A histidine near the end of the target chain marked one edge of the binding site, with phenylalanine rings from the binder resting against it. The target was a zinc-finger domain-containing protein from Moraxellaceae, and the binder was a 93-residue minibinder.

Target sequence: MPLKKIPRHLATHLTLSCEQATKNISMSHEVTLPKSTQLRLKLHRMLCKECEQFYQNDKELSRIIDAHKQQ

Starting binder sequence: DEEFERFLERLAERGFSPSTILFINRLFEAMEEILEEVGDEDEARKIRRKSLSFLRFLAEEISESGSWKPYESRLAKNMKEQAERVIRRLLRD

A model of the two together, with the target as the first chain:
Amino acid sequence: MPLKKIPRHLATHLTLSCEQATKNISMSHEVTLPKSTQLRLKLHRMLCKECEQFYQNDKELSRIIDAHKQQ
Amino acid sequence: DEEFERFLERLAERGFSPSTILFINRLFEAMEEILEEVGDEDEARKIRRKSLSFLRFLAEEISESGSWKPYESRLAKNMKEQAERVIRRLLRD
């Protein structure tokens, strides 16, 4: 069961800003994010198409880096 | 760098989005910042060669990727920070 059923616009105000979300996505490659931050990031990504797009591109970049290094 | 600018022009001719081309240019800029810190000429040359090879590889991978989405212009600051981390990860063993 998801945490609480919170209205989308209110959850956006209670979680992370877009700047914080993209910073945390980038930082996750260097450090393990706290579990509370991981949850807030997941909630933000569910509600913000731009941050989800950034997240998916970040994953693709990681794949491409690994593929290039294996050449 | 005239050769790199021509590379970006060819990407534009191939239909790459402006924001994707901007991101690739951010990667090039991040490479140049690292090269300013490298004192050894041979090491700098190796870093440049590896980074430029990656930029060409990246362009082809992006062109074939079903999951890549061009960034919206308001993410320009976030693109710079992401580009810097990508280049540093590339150069890390």

Nothing was measured experimentally; all structures and effects on binding were predicted by computation. Each variant was made by mutating the best design so far, and its mutations were carried forward only where stated.

## Variant 1: S53A, V86F

S53A removed a hydroxyl from binder helix 3 that grazed target His68, and V86F enlarged a helix 4 valine lying against target Leu61 and Ile65. Predicted affinity fell. Phe86 kept those partners and reached target His29 and Asp58, but binder Arg85 lost target Met27. The ring may have crowded its neighbours, though neither mutation was tested alone.

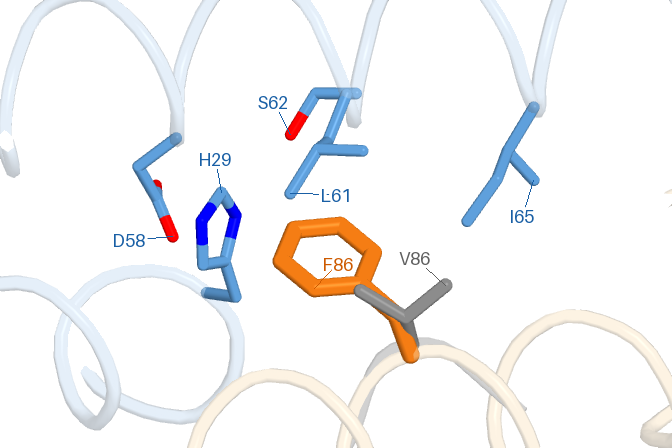
V86F, with the old side chain gray, the new one orange, and target His29, Asp58, Leu61, Ser62 and Ile65 blue. These views use one predicted model apiece and draw its polar contacts as dashes; the text goes by what most predictions agree on, which may be fewer bonds.

## Variant 2: F57Q, N78D, D93M

Binder Phe57, on helix 3, spanned target Ile64, Ala67, His68 and Gln71. Asn78 hydrogen-bonded to target Thr22, and the terminal Asp93 brushed target Lys69. With all three replaced, predicted affinity fell sharply. The binder could no longer be placed reliably, so contacts offered no explanation, although losing the broad aromatic face was a plausible cause.

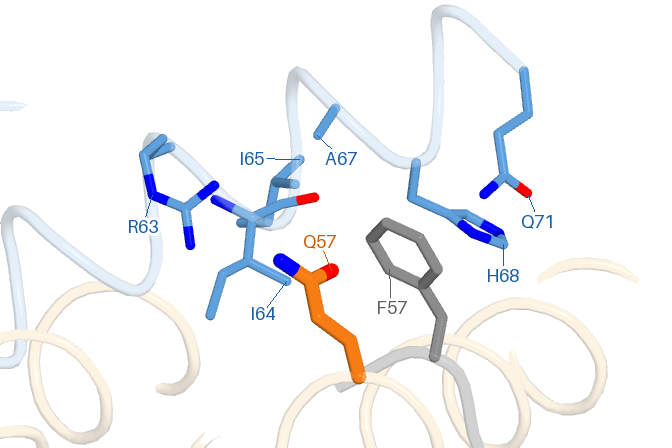
F57Q, overlaid on the earlier design's pose, with target Ile64, Ala67, His68 and Gln71.

## Variant 3: S67K, R85H

S67K lengthened a loop serine that skimmed target Asn57 and Glu60, while R85H replaced a helix 4 arginine resting on target Ser26 and Met27. Predicted affinity rose, and both mutations were kept. Lys67 lay against target Glu60, His85 retained Ser26, and binder Phe54 gained a backbone hydrogen bond to target His68. A positive charge beside the glutamate may have helped.

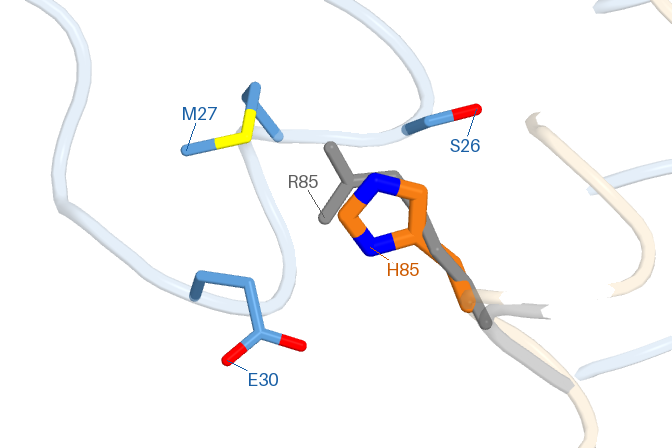
R85H beside target Ser26, Met27 and Glu30.

## Variant 4: F23H, E61D

F23H altered a helix 2 ring touching target Leu61. E61D shortened a helix 3 glutamate that formed a salt bridge with target Arg63 and leaned on Ile64. The pair lowered predicted affinity. His23 lost the leucine, and Asp61 kept its partners but sat near the negative target Glu60, which lost its hydrogen bond to binder Ser65. Both repulsion and poorer nonpolar packing could have contributed.

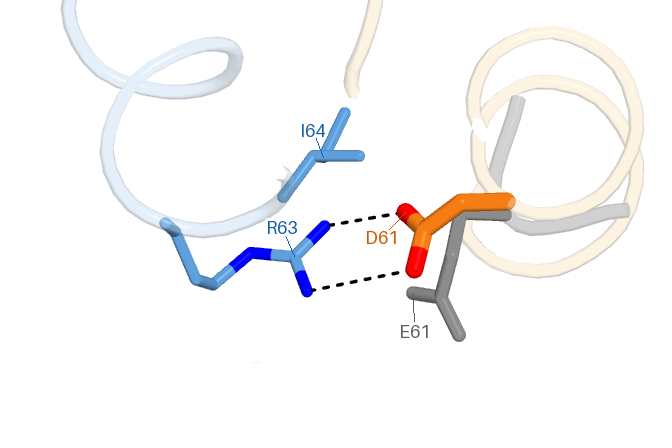
E61D with target Arg63 and Ile64.

## Variant 5: S53H, F57H, Y71V

Binder Ser53 now hydrogen-bonded to target His68, Phe57 covered the patch from Ile64 to Gln71, and loop residue Tyr71 met target Phe54 and Asn57. When they were mutated, predicted affinity fell. His53 made no lasting contact, His57 kept only target His68, and Val71 only target Phe54. Smaller replacements for the two aromatic residues probably left too much surface uncovered.

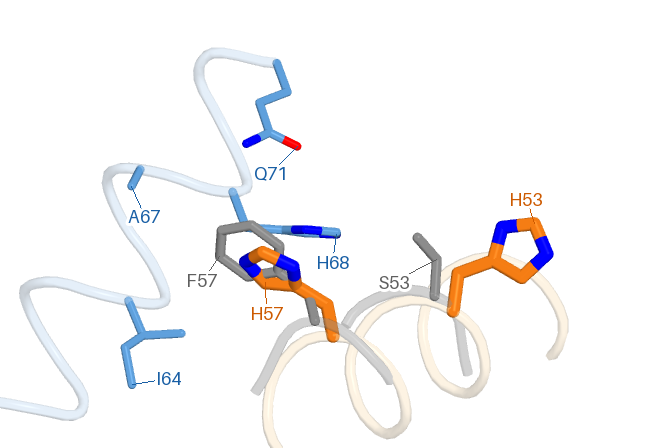
F57H and S53H near target Ile64, Ala67, His68 and Gln71.

## Variant 6: L58A, K67A, W68F

These mutations trimmed binder Leu58, which touched target Ile64 from helix 3, Lys67 beside target Glu60, and loop residue Trp68 on target Asn57 and Leu61. A steep fall in predicted affinity followed. No dependable arrangement of the complex emerged, so the idea that too much packing had been removed at once remained a guess.

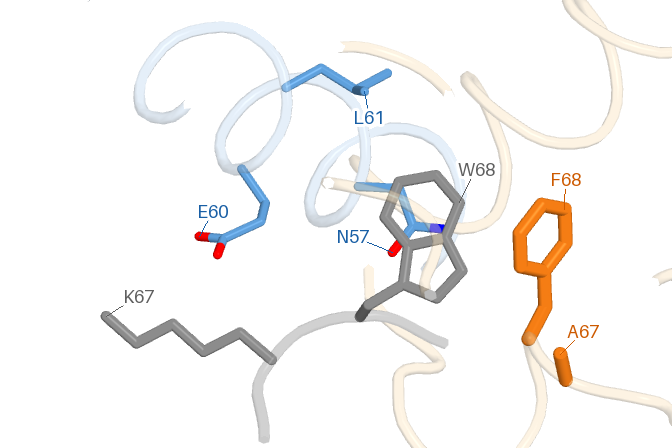
W68F and K67A, overlaid on the earlier design's pose, with target Asn57, Glu60 and Leu61.

## Variant 7: Y71E, Q82V, R92H

Binder Tyr71 rested on target Phe54 and Asn57, and Gln82, in helix 4, on target Phe54 and Leu61. Arg92 made a salt bridge to target Glu30 and a backbone hydrogen bond to target Lys69. Predicted affinity dropped with their replacement. Glu71 and Val82 hardly reached the target, and His92 kept only the backbone bond, suggesting a loss of both packing and charge pairing.

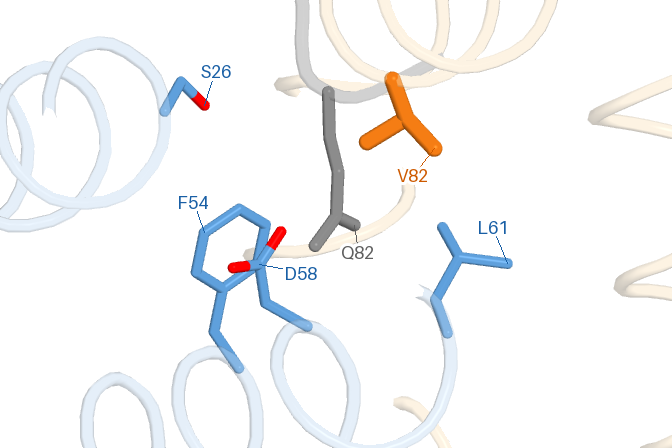
Q82V with target Ser26, Phe54, Asp58 and Leu61.

## Variant 8: W68R, R89E

W68R put a charge where tryptophan had covered target Asn57 and Leu61. R89E reversed the charge of a helix 4 residue that hydrogen-bonded to target His29 and Ser62 and lay along Ile65. Predicted affinity fell a long way, and the binder shifted. Arg68 paired with target Glu60 but approached Arg63, while Glu89 lost those hydrogen bonds and neared target Asp66. Like charges and lost packing probably outweighed the new salt bridge.

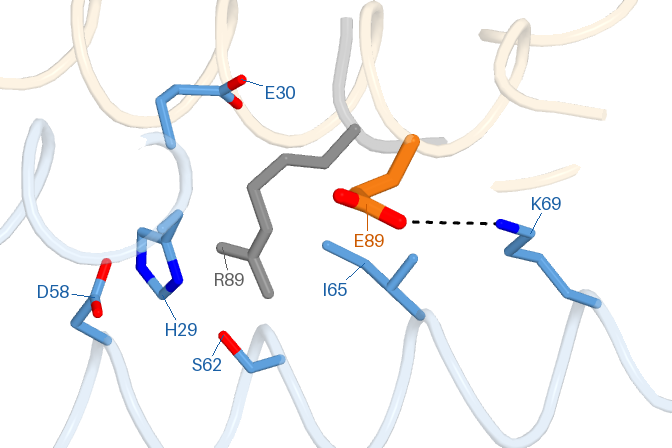
R89E among target His29, Ser62, Ile65 and Lys69.

## Variant 9: F23P, K50A, K67R

Before mutation, binder Phe23 contacted target Leu61, Lys50 in helix 3 grazed target His68, and Lys67 lay against target Glu60. The result was a large fall in predicted affinity. Neither Pro23 nor Ala50 held a contact, and Arg67 stayed on Glu60 but came close to the positive target Arg63. Proline, which lacks a backbone hydrogen-bond donor, may also have disturbed helix 2.

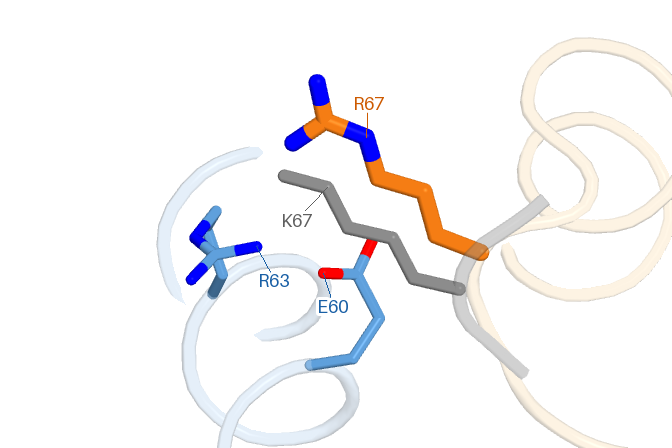
K67R with target Glu60 and Arg63.

## Variant 10: S65K, W68L

S65K replaced the helix 3 serine hydrogen-bonded to target Glu60, and W68L exchanged the ring on target Asn57 and Leu61 for a branched chain. Predicted affinity fell heavily. Leu68 retained both partners, perhaps covering them less well, but Lys65 found no stable contact. A nearby opposite charge evidently did not guarantee a salt bridge.

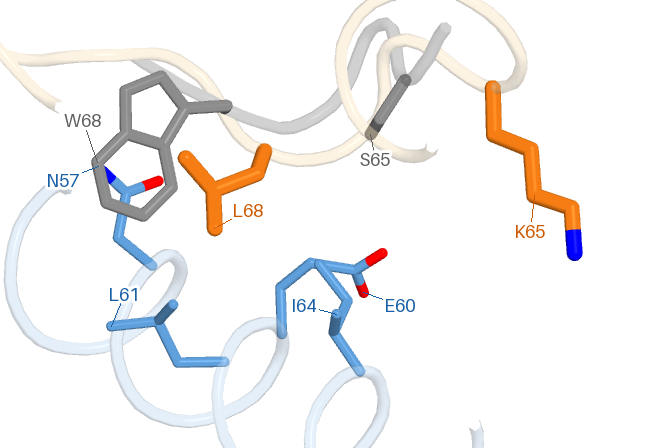
W68L and S65K with target Asn57, Glu60, Leu61 and Ile64.

## Variant 11: K50Q, F57I, R74Q

Binder Lys50 skimmed target His68, Phe57 stretched from target Ile64 to Gln71, and loop residue Arg74 formed a salt bridge with target Glu50. Changing them sent predicted affinity far down. Gln50 lost contact, Ile57 only brushed His68, and Gln74 scarcely reached Glu50. Beyond the missing salt bridge, hydrophobicity alone seemed a poor substitute for the ring's shape.

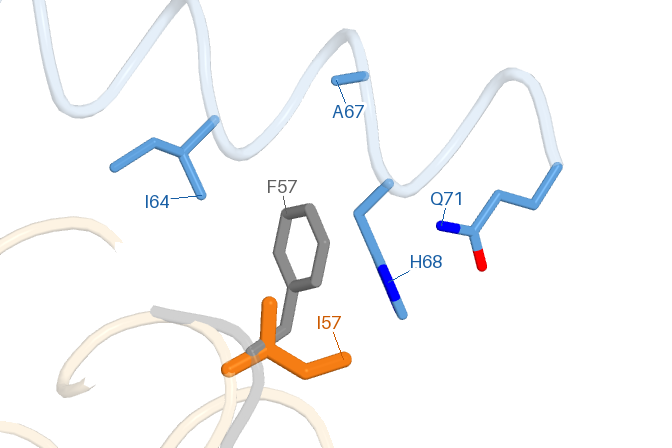
F57I facing target Ile64, Ala67, His68 and Gln71.

## Variant 12: F23L, F57L

Leucine replaced both binder Phe23, on target Leu61, and binder Phe57, on target Ile64, Ala67, His68 and Gln71. Predicted affinity fell steeply. Leu23 had no persistent partner, and Leu57 held only His68. These conservative exchanges suggested that one or both positions needed the reach of an aromatic side chain.

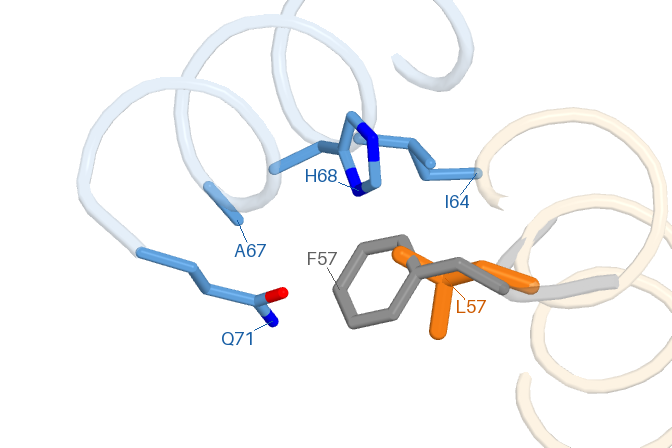
F57L facing target Ile64, Ala67, His68 and Gln71.

## Variant 13: W68F, E72N, L75F

All three mutations lay in the loop between binder helices 3 and 4. Trp68 covered target Asn57 and Leu61, Glu72 grazed target Glu50 and Gln53, and Leu75 rested on that same glutamate. Predicted affinity rose, making this the best design so far.

Phe68 preserved the tryptophan's partners, Asn72 hydrogen-bonded to target Glu50, and Phe75 spread across target Cys18, Thr22, Glu50 and Cys51. Removing a negative charge near Glu50 and filling the adjacent surface were likely benefits. The result also suggested that W68F alone had not caused the fall in variant 6.

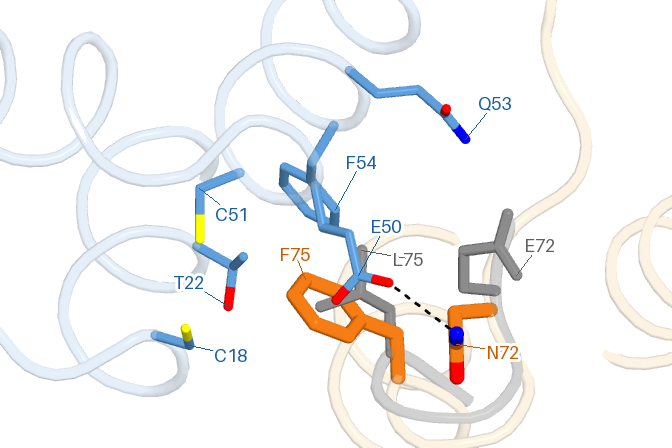
L75F and E72N with target Cys18, Thr22, Glu50 and Cys51.

## Variant 14: F54Q, H85R

Binder Phe54, in helix 3, sat against target Ile64, Ile65 and His68, with a backbone hydrogen bond to the histidine. F54Q made it polar, while H85R restored the original arginine beside target Ser26. Predicted affinity dropped sharply. Gln54 merely brushed His68, Arg85 hardly met Ser26, and binder Phe57 lost target Ala67 and Gln71. The ring at position 54 may have both covered the isoleucines and supported its neighbour.

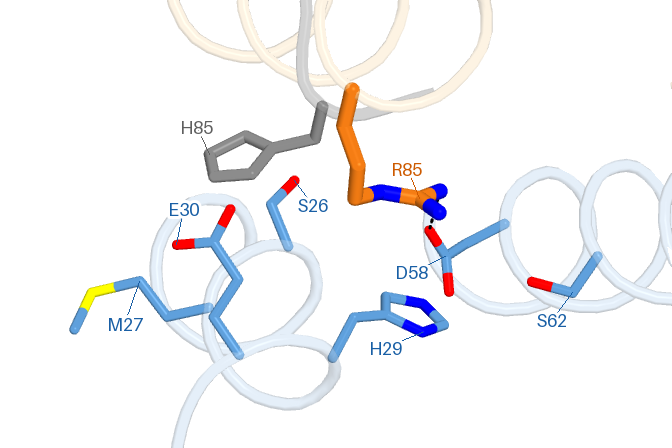
H85R near target Ser26, Met27, His29 and Glu30.

## Variant 15: F54P, L58A

F54P removed the binder ring on target Ile64, Ile65 and His68, and L58A cut back the leucine that also touched Ile64. Together they lowered predicted affinity. Pro54 kept only His68, and Ala58 scarcely reached Ile64. Uncovering the isoleucines was the likely cost, though the contacts did not explain why a proline within a helix did no greater harm.

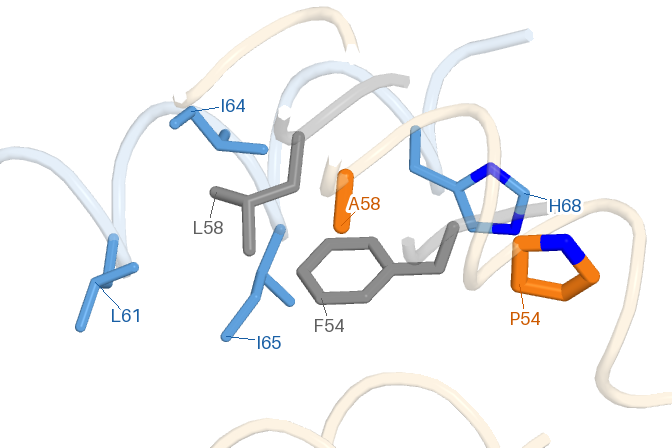
F54P and L58A with target Leu61, Ile64, Ile65 and His68.

## Variant 16: F57V, Q82S

F57V shrank the ring spanning target Ile64 to Gln71, and Q82S shortened the glutamine on target Phe54 and Leu61. There was a large fall in predicted affinity. Both new side chains made only glancing contacts, and target His68 lost its hydrogen bonds to binder Ser53 and Phe54. Given the earlier replacements at position 57, valine was the stronger suspect.

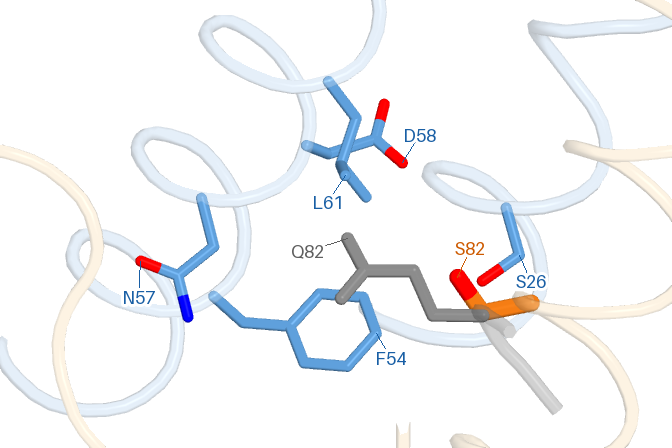
Q82S with target Ser26, Phe54, Asp58 and Leu61.

## Variant 17: F54N, H85Y

F54N put a small amide in place of the binder ring on target Ile64, Ile65 and His68, and H85Y enlarged the residue on target Ser26. Predicted affinity fell. Asn54 hydrogen-bonded to His68 but left both isoleucines, and binder Phe57 again lost target Ala67 and Gln71. Tyr85 additionally reached target Met27 and Glu30, apparently too little to compensate.

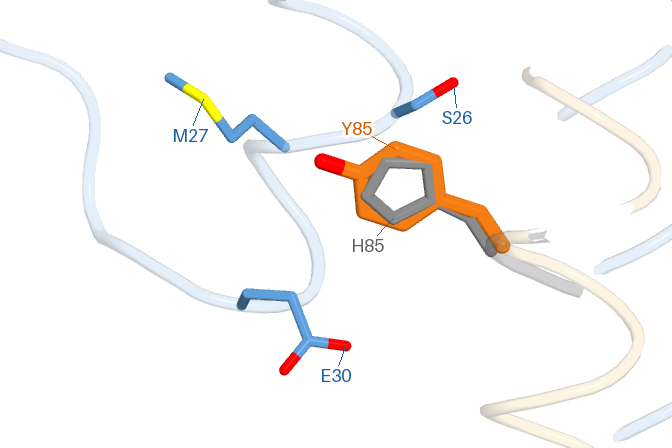
H85Y beside target Ser26, Met27 and Glu30.

## Variant 18: N78S, L90Q

In helix 4, N78S shortened the asparagine hydrogen-bonded to target Thr22, and L90Q replaced a leucine that skimmed target Ile65, His68 and Lys69. Predicted affinity went up, and both mutations were carried forward. Ser78 kept the hydrogen bond and also met target Phe54, while Gln90 settled against Ile65. Helix 4 may have fitted more closely, but contacts were also lost elsewhere, leaving the reason uncertain.

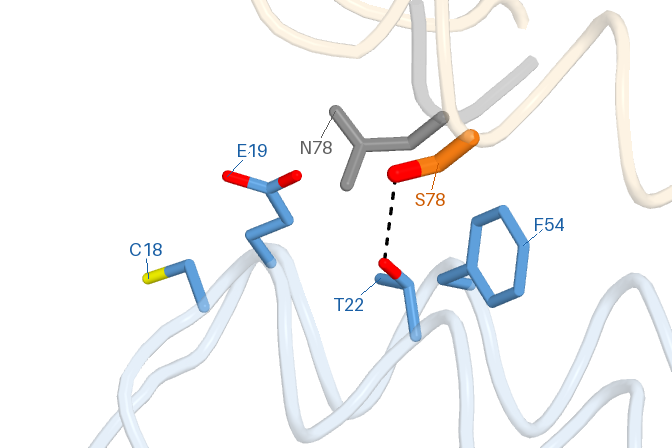
N78S with target Cys18, Glu19, Thr22 and Phe54.

## Variant 19: F23Y, Q82S

F23Y added a hydroxyl to the ring on target Leu61, and Q82S shortened the glutamine on target Phe54 and Leu61. Predicted affinity was essentially unchanged, and neither mutation was kept. Tyr23 maintained the leucine contact, while Ser82 touched the target only lightly. Unless the two effects cancelled, both were tolerated, which pointed further toward F57V in variant 16.

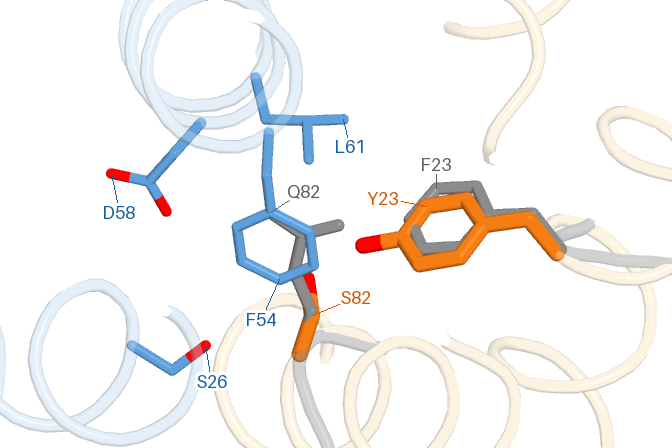
Q82S and F23Y with target Ser26, Phe54, Asp58 and Leu61.

## The final design and the target's preferences

Variant 18 was the best overall. It carried S67K, W68F, E72N, L75F, N78S, R85H and L90Q, with a confidently modelled interface and a predicted affinity far above that of the starting binder.

Final binder sequence: DEEFERFLERLAERGFSPSTILFINRLFEAMEEILEEVGDEDEARKIRRKSLSFLRFLAEEISESGKFKPYNSRFAKSMKEQAEHVIRRQLRD

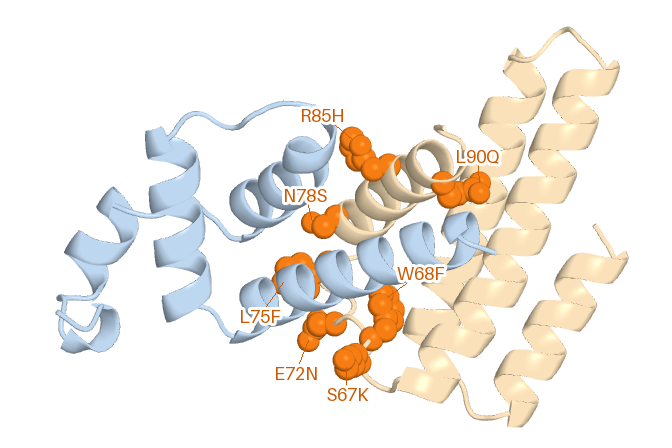
The final complex, with the target pale blue, the binder pale orange, and side chains that differ from the start as orange spheres.

The predictions favored nonpolar cover for the target helix bearing Leu61, Ile64, Ile65 and His68. The binder supplied this with phenylalanines at 54 and 57, leucine at 58, valine at 86, phenylalanine or tyrosine at 23, and phenylalanine or tryptophan at 68. Binder Phe75 extended the packing toward target Thr22 and Cys51.

Around this core, the favored designs matched polar side chains to their partners: binder Glu61 to target Arg63, Ser65 and Lys67 to target Glu60, Asn72 and Arg74 to target Glu50, Ser78 to target Thr22, His85 and Arg92 to target Glu30, and Arg89 to target His29 and Ser62. Because mutations came in groups, individual contributions remained inferences. Overall, the predictions argued against shrinking the core rings to aliphatic or polar side chains, placing proline in the helices, and bringing like charges near target Glu60, Arg63 or Asp66.